Reshaping a minibinder against a Malassezia RGS protein

The target was an RGS domain-containing protein from Malassezia, possibly just one domain of it: MAVATAKQRLPTLLEVLQGKSGAPLHYESFYEYLQLSWNEDAVEFWAEAQRHEKLCVQYITQQGQMRATPRFLQVNHLELINNAEQVYRRYLLSGDHEVLFPHDVRIQIPTQPVPSGTELLHMFEAPKNYIFTRLEADIYPAFLQDHAFL

The starting binder was a helical miniprotein of 73 residues: SEILEEVAMTYEKYPELRQEYKDLIYNTDVDELDEEEKEEYYEERSEMQEQLFELREFLQENLKELKEYLKNN

Co-folded model of the target and the binder:
Amino acid sequence: MAVATAKQRLPTLLEVLQGKSGAPLHYESFYEYLQLSWNEDAVEFWAEAQRHEKLCVQYITQQGQMRATPRFLQVNHLELINNAEQVYRRYLLSGDHEVLFPHDVRIQIPTQPVPSGTELLHMFEAPKNYIFTRLEADIYPAFLQDHAFL
Amino acid sequence: SEILEEVAMTYEKYPELRQEYKDLIYNTDVDELDEEEKEEYYEERSEMQEQLFELREFLQENLKELKEYLKNN
Repeated sequence: MAVATAKQRLPTLLEVLQGKSGAPLHYESFYEYLQLSWNEDAVEFWAEAQRHEKLCVQYITQQGQMRATPRFLQVNHLELINNAEQVYRRYLLSGDHEVLFPHDVRIQIPTQPVPSGTELLHMFEAPKNYIFTRLEADIYPAFLQDHAFL
Repeated sequence: SEILEEVAMTYEKYPELRQEYKDLIYNTDVDELDEEEKEEYYEERSEMQEQLFELREFLQENLKELKEYLKNN
């Protein structure tokens, strides 16, 4: 009954979430596993928050570049604000796709009338990290246990 | 078993409570409430949110039994 080779071939949770692992331990299988307990919205939020953070980093980098015009930066800034609002409304306000958090896990609410790229970058950091930590602690080990012997 | 029975009850309760939660929010015009009514609304909303969170956490912690329940039902 020994399966002698599996332990060094197991992907990390991050590799699975980024689509860098193959069947049967790939994103699609993990997503279906999350659906069993209504956790698929959490991983969707994680992905959208990560994408938002990448866009924020790109914007902040562009601010330091001389070739970026003020108008181009203003347009990109507005797109970040709109993206943050869409993620917030879909996953953090009450509704069909609301991700549930304990009350001590909160977004970093911007303090400025027009939030900076840095404020937008960190806005979803705490809930995104909470989701990853919870998945890694309980659900992902169970997923591996159920699928690694196939 | 006792855990499998509790998992089944939790799995059946979650979507009912989730719908009640959504109904409370979508059917309440907060702008038409006085201050006492607002306080009661947000208290009820917070209690339902906490209950939903706890039910989902229980299913997360008992995925083996949940998977077994779903295979047999």

The site on the target included loop residues W38 and S94 to P102, along with helical stretches around L36, R134 and D146. All structures and binding effects here came from computation rather than measurement. Each step mutated the best binder so far, called the template, and was judged against it.

We began with P15→Y, at a proline in the binder's first helix that rested against the target's W38. This was expected to hurt binding. The variant could not be placed reliably on the target, so its contacts offered no explanation, though tyrosine may have been too bulky.

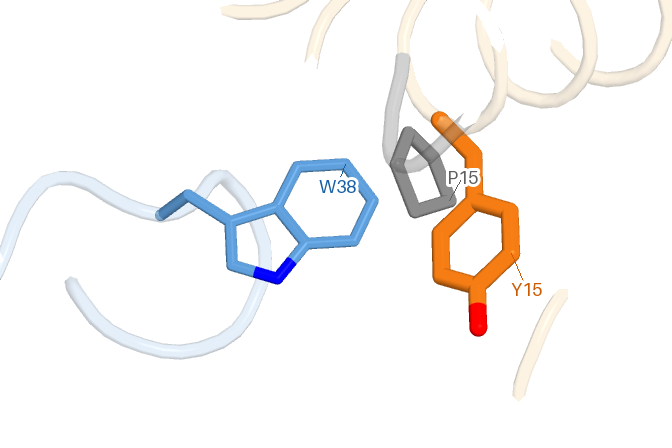
P15→Y near the target's W38, overlaid on the template's pose, with the old side chain gray, the new one orange and target residues blue. Dashes in these pictures mark polar contacts in a single prediction; some don't hold up in repeat predictions, and the text doesn't count them.

Next door, Y14→R replaced another residue lying against the target's W38. It too was expected to hurt, and its binding position was uncertain. A charged side chain may have suited this hydrophobic spot poorly.

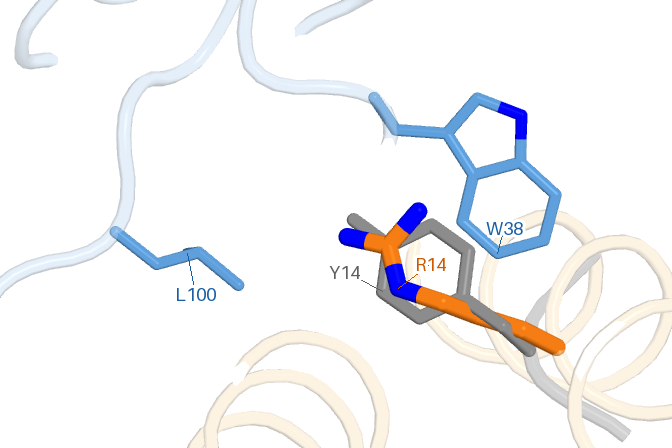
Y14→R with the target's W38 and L100.

K22→L removed a first-helix lysine that formed a salt bridge with the target's D96. The mutation was expected to help and entered the template. Leucine settled against the target's G95, while the binder's R18 and Y26 took up bonds to D96, although R18 and R56 lost hydrogen bonds elsewhere. Leucine may have covered the exposed glycine while leaving the aspartate to its neighbours.

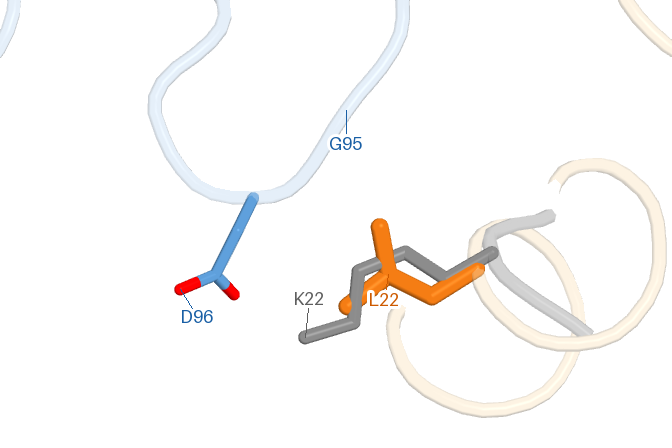
K22→L with the target's G95 and D96.

Y21→F took the hydroxyl from a first-helix tyrosine that hydrogen-bonded to the target's S94 and E98. That small change was expected to hurt greatly, and no dependable pose emerged. Since the ring remained, the hydroxyl's bonds were probably what anchored this loop.

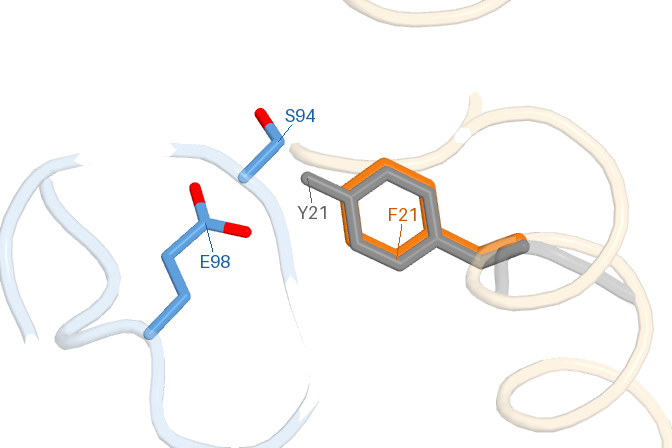
Y21→F overlaid on the template's pose, with the target's S94 and E98.

Then came Y14→F + R56→Q. The tyrosine touched the target's W38, and the second-helix arginine lay against W38 and L100, bonding to the W38 backbone. Together they were expected to help, and both were kept. F14 now reached L100 as well, and Q56 bonded to the backbone of both S37 and W38. A less polar ring and a neutral amide plausibly fitted better, but their shares could not be separated.

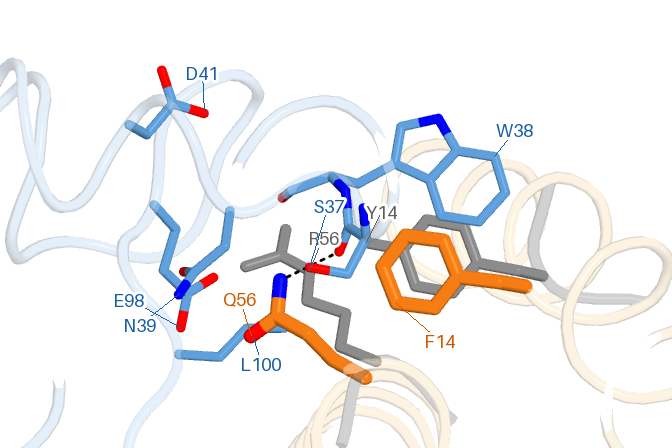
Y14→F + R56→Q with the target's S37, W38, N39 and L100.

Q56→K tested that glutamine, with its backbone bonds and its contacts to the target's N39 and L100. Lysine was expected to hurt. It kept the bond to W38 but not to S37, and the binder's F14 and L52 lost touch with L100. The position seemed to prefer a compact amide to a long, positive side chain.

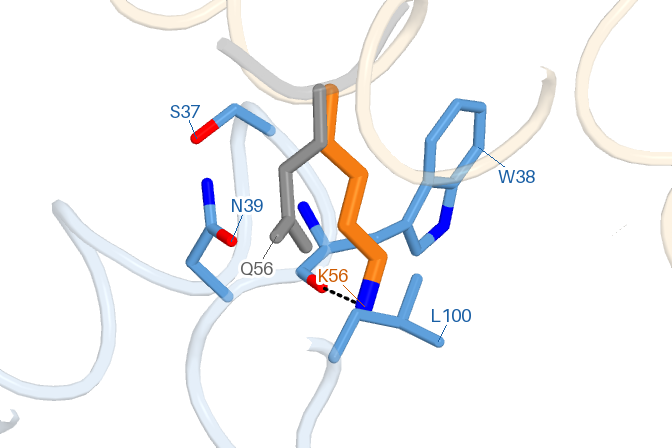
Q56→K with the target's S37, W38, N39 and L100.

One turn along, L59→E changed a leucine nestled against the target's S37 and W38. It was expected to hurt badly, and the binder could no longer be positioned with confidence. Burying a carboxylate beside the tryptophan would probably have cost too much lost hydration.

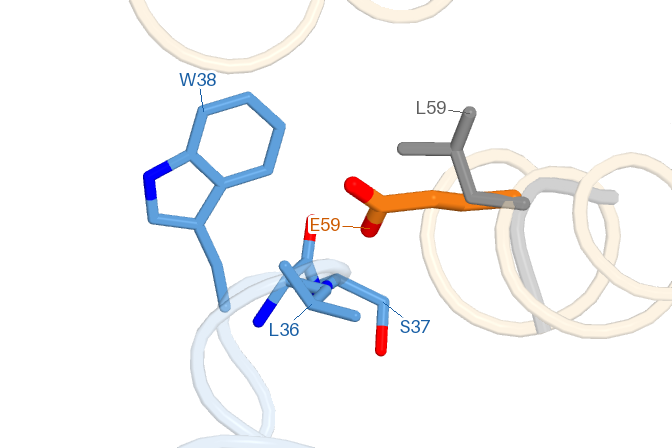
L59→E overlaid on the template's pose, with the target's L36, S37 and W38.

In R45→E + K67→Q, the second-helix arginine touched the target's S94, and the third-helix lysine touched L36 and paired with D146. The combination was expected to hurt. E45 hydrogen-bonded to S94 and Q67 stayed on L36, but the salt bridge disappeared, as did the bond from the binder's Q60 to S37. Making the binder more negative may have been unfavourable near the target's acidic residues, though neither mutation was tested alone.

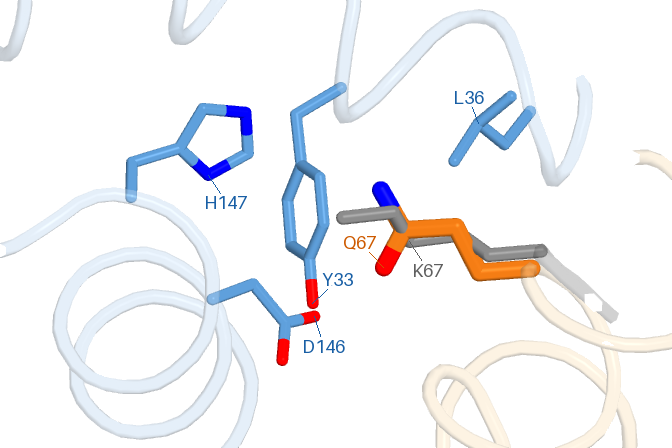
K67→Q with the target's Y33, L36, D146 and H147.

Q60→N shortened a second-helix residue that bonded to the target's S37 and touched I139. This was expected to help, so it joined the template. Asparagine kept both contacts and added a hydrogen bond to N39, as did the binder's Q56. The shorter amide apparently fitted this polar cluster better.

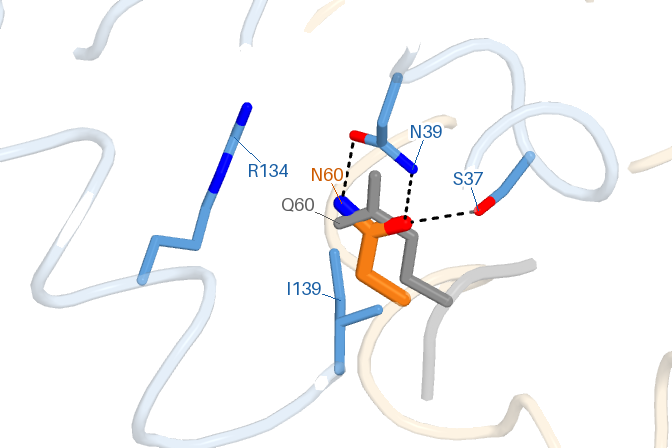
Q60→N with the target's S37, N39, R134 and I139.

The next step was Q49→H + E57→Q + L63→M + K64→L. In the second helix, Q49 bonded to the target's E98, and E57 paired with R134 while sitting near the like-charged D138. In the third, L63 touched the target's I139 and A142, and K64 had no lasting partner. The set was expected to help and was carried forward whole.

H49 kept the E98 bond and reached L100, and Q57 hydrogen-bonded to D138. M63 spread across the target's Y33, L36 and I139, while L64 covered A142 and Q145. Relieved repulsion and broader hydrophobic contact may have outweighed the lost salt bridges of the binder's E57 and K67, but no single mutation could be credited.

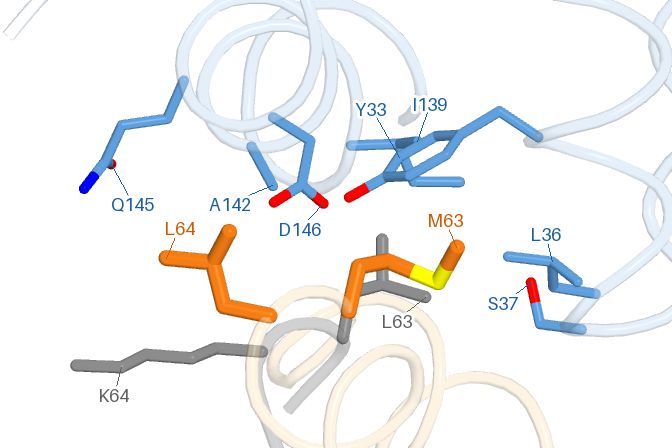
L63→M + K64→L with the target's Y33, L36, I139, A142 and Q145.

F14→A removed the ring lying on the target's W38 and L100. It was expected to make little difference, and the template kept phenylalanine. Alanine still touched W38, though not L100. With arginine disfavoured earlier, avoiding a positive charge here seemed to matter more than size.

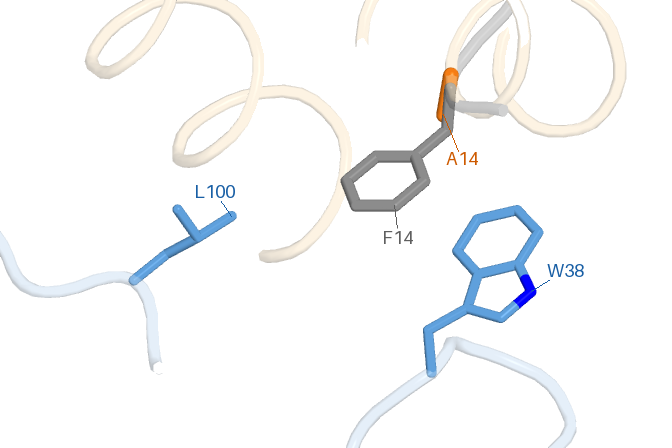
F14→A with the target's W38 and L100.

L64→G stripped away the side chain covering the target's A142 and Q145. Predicted binding hardly moved, so leucine stayed. Glycine only grazed the surface, while the binder's K67 picked up contact with D146. This leucine was probably not essential to the earlier gain.

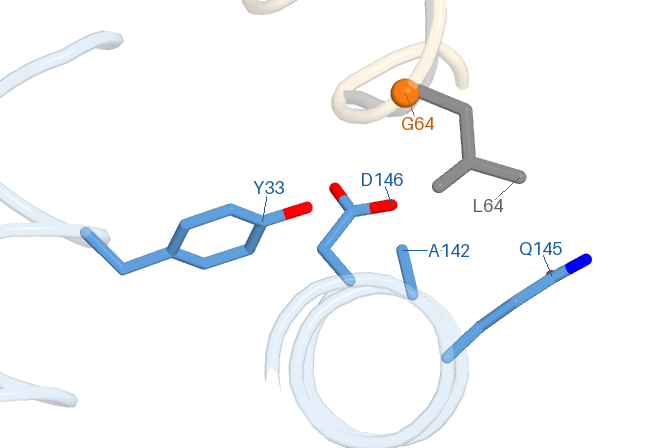
L64→G with the target's Y33, A142, Q145 and D146.

K67→H changed a lysine that by now only brushed the target's L36, D146 and H147. It was expected neither to help nor to hurt, and was not adopted. Histidine lay against Y33 and L36 and hydrogen-bonded to D146, but contacts at this edge apparently added little.

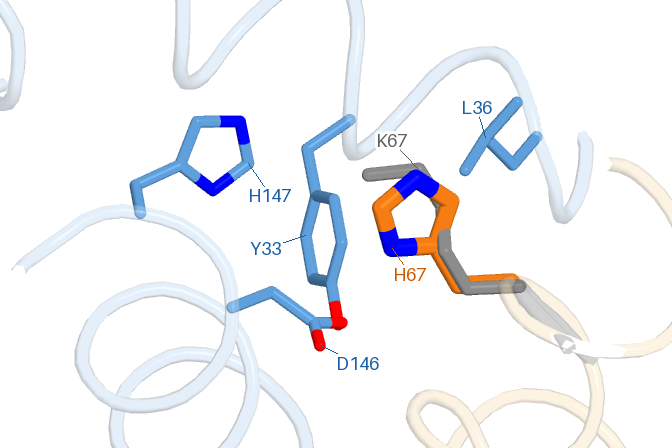
K67→H with the target's Y33, L36, D146 and H147.

H49→Y + K67→N varied the same lysine along with the histidine that bonded to the target's E98 and touched L100. With no clear change expected, the template stood. Y49 traded the E98 bond for one to the F101 backbone, and N67 made contacts like those of H67. These gains may have been offset as the binder's L52 left L100 and its Q57 lost the bond to D138.

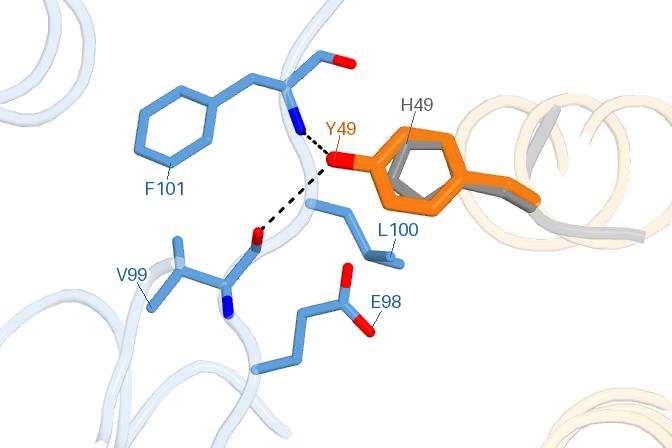
H49→Y with the target's E98, L100 and F101.

Y26→K + D34→G altered a first-helix tyrosine that rested on the target's D96 and bonded to its backbone, plus a loop aspartate with no regular partner. The expected effect was about neutral, and neither was kept. K26 scarcely reached D96 and G34 stayed uninvolved, suggesting that the tyrosine's bond was dispensable.

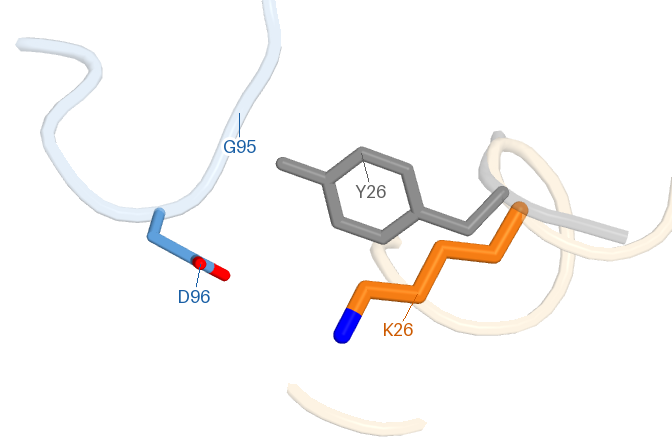
Y26→K with the target's G95 and D96.

Y11→V + R18→K + F53→L + L70→M spanned all three helices. On the target, Y11 touched W38, R18 bonded to the D96 backbone, F53 covered L100, F101 and P102, and L70 met L36. Binding was expected to stay much the same, and the set was left out. L53 still covered L100 and P102, while the other three made only glancing contact. The remaining interface presumably held the binder in place.

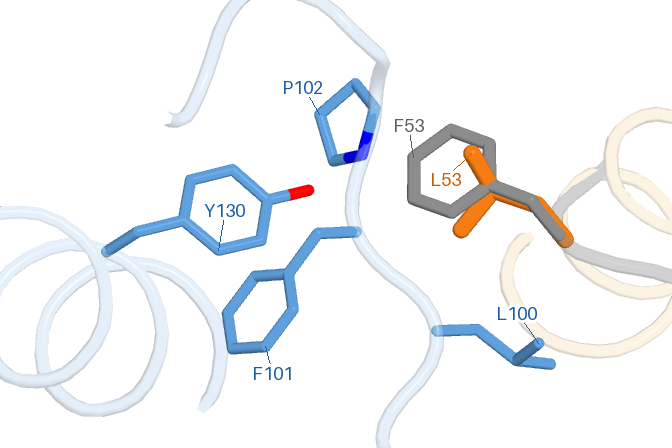
F53→L with the target's L100, F101, P102 and Y130.

In A8→G + T10→V + Y26→K + H49→Q, the first two residues had no stable target contact, Y26 held the target's D96, and H49 met E98 and L100. Little change was expected, and the template was retained. G8, V10 and K26 had no lasting partners, while Q49 bonded to E98 without covering L100. The L100 contact from this position therefore looked optional.

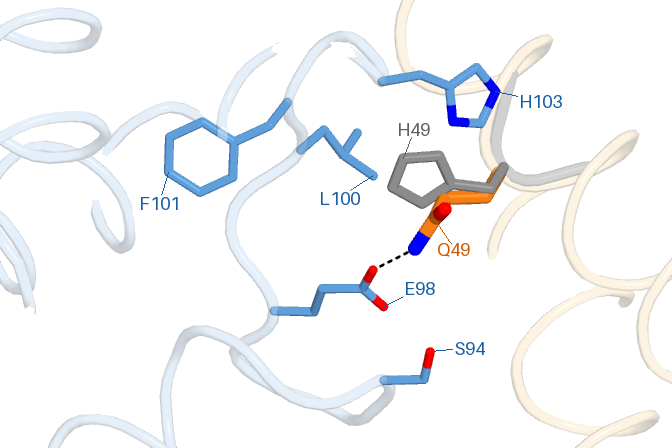
H49→Q with the target's S94, E98, L100 and F101.

Q57→H + N60→L replaced the glutamine bonded to the target's D138 and the asparagine that bonded to S37 and N39 and touched I139. The pair was expected to hurt severely. H57 made only faint contact, L60 lay against N39, R134 and I139 without hydrogen bonds, and the binder's Q56 lost its bond to the S37 backbone. Leucine probably disrupted the polar cluster, although histidine may have shared the blame.

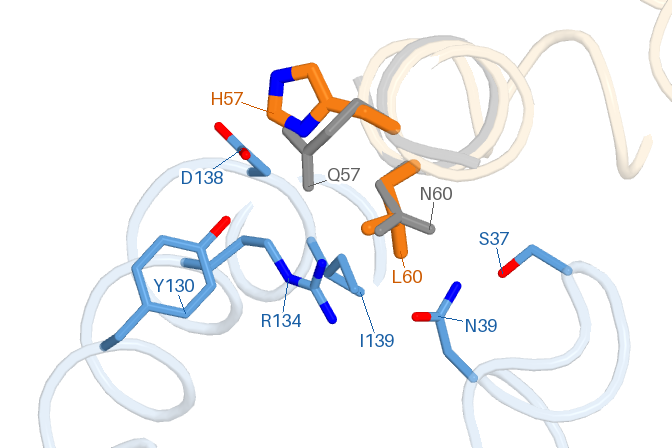
Q57→H + N60→L with the target's S37, N39, R134, D138 and I139.

The best design thus carried Y14→F, K22→L, Q49→H, R56→Q, E57→Q, Q60→N, L63→M and K64→L. It had a confidently modelled interface and was predicted to bind far better than the start: SEILEEVAMTYEKFPELRQEYLDLIYNTDVDELDEEEKEEYYEERSEMHEQLFELQQFLNENMLELKEYLKNN

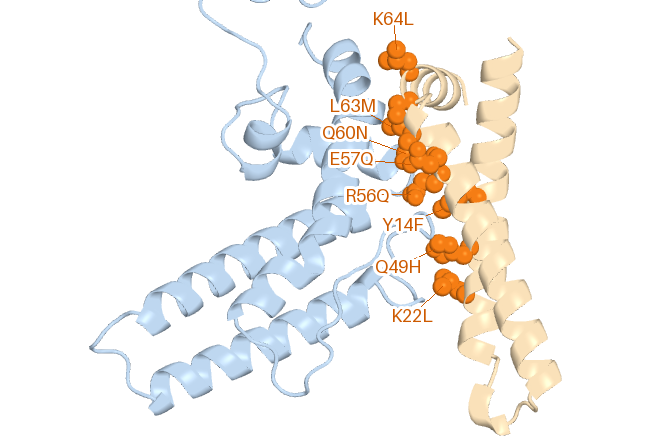
The final complex, with the target pale blue, the binder pale orange and the side chains changed from the start as orange spheres.

For this target, the predictions favoured uncharged packing around its W38, with leucine at binder position 59, proline at 15 and a small or aromatic residue at 14. Beside that patch, they favoured amides, glutamine at 56 and asparagine at 60, bonding to the target's S37 to N39. Along the target's S94 to E98 loop, they favoured the hydroxyl of the binder's Y21 and leucine at 22.

The binder's Q57 near the target's D138 and M63 across Y33, L36 and I139 were supported only as part of a group. Binder positions 26, 49, 64 and 67 looked forgiving, as did 11, 18, 53 and 70 for the substitutions tried together. What the predictions argued against was an acid at 59, a positive charge at 14 or 56, a bulky ring at 15, the loss of the hydroxyl at 21, and replacing the amides at 57 and 60 together.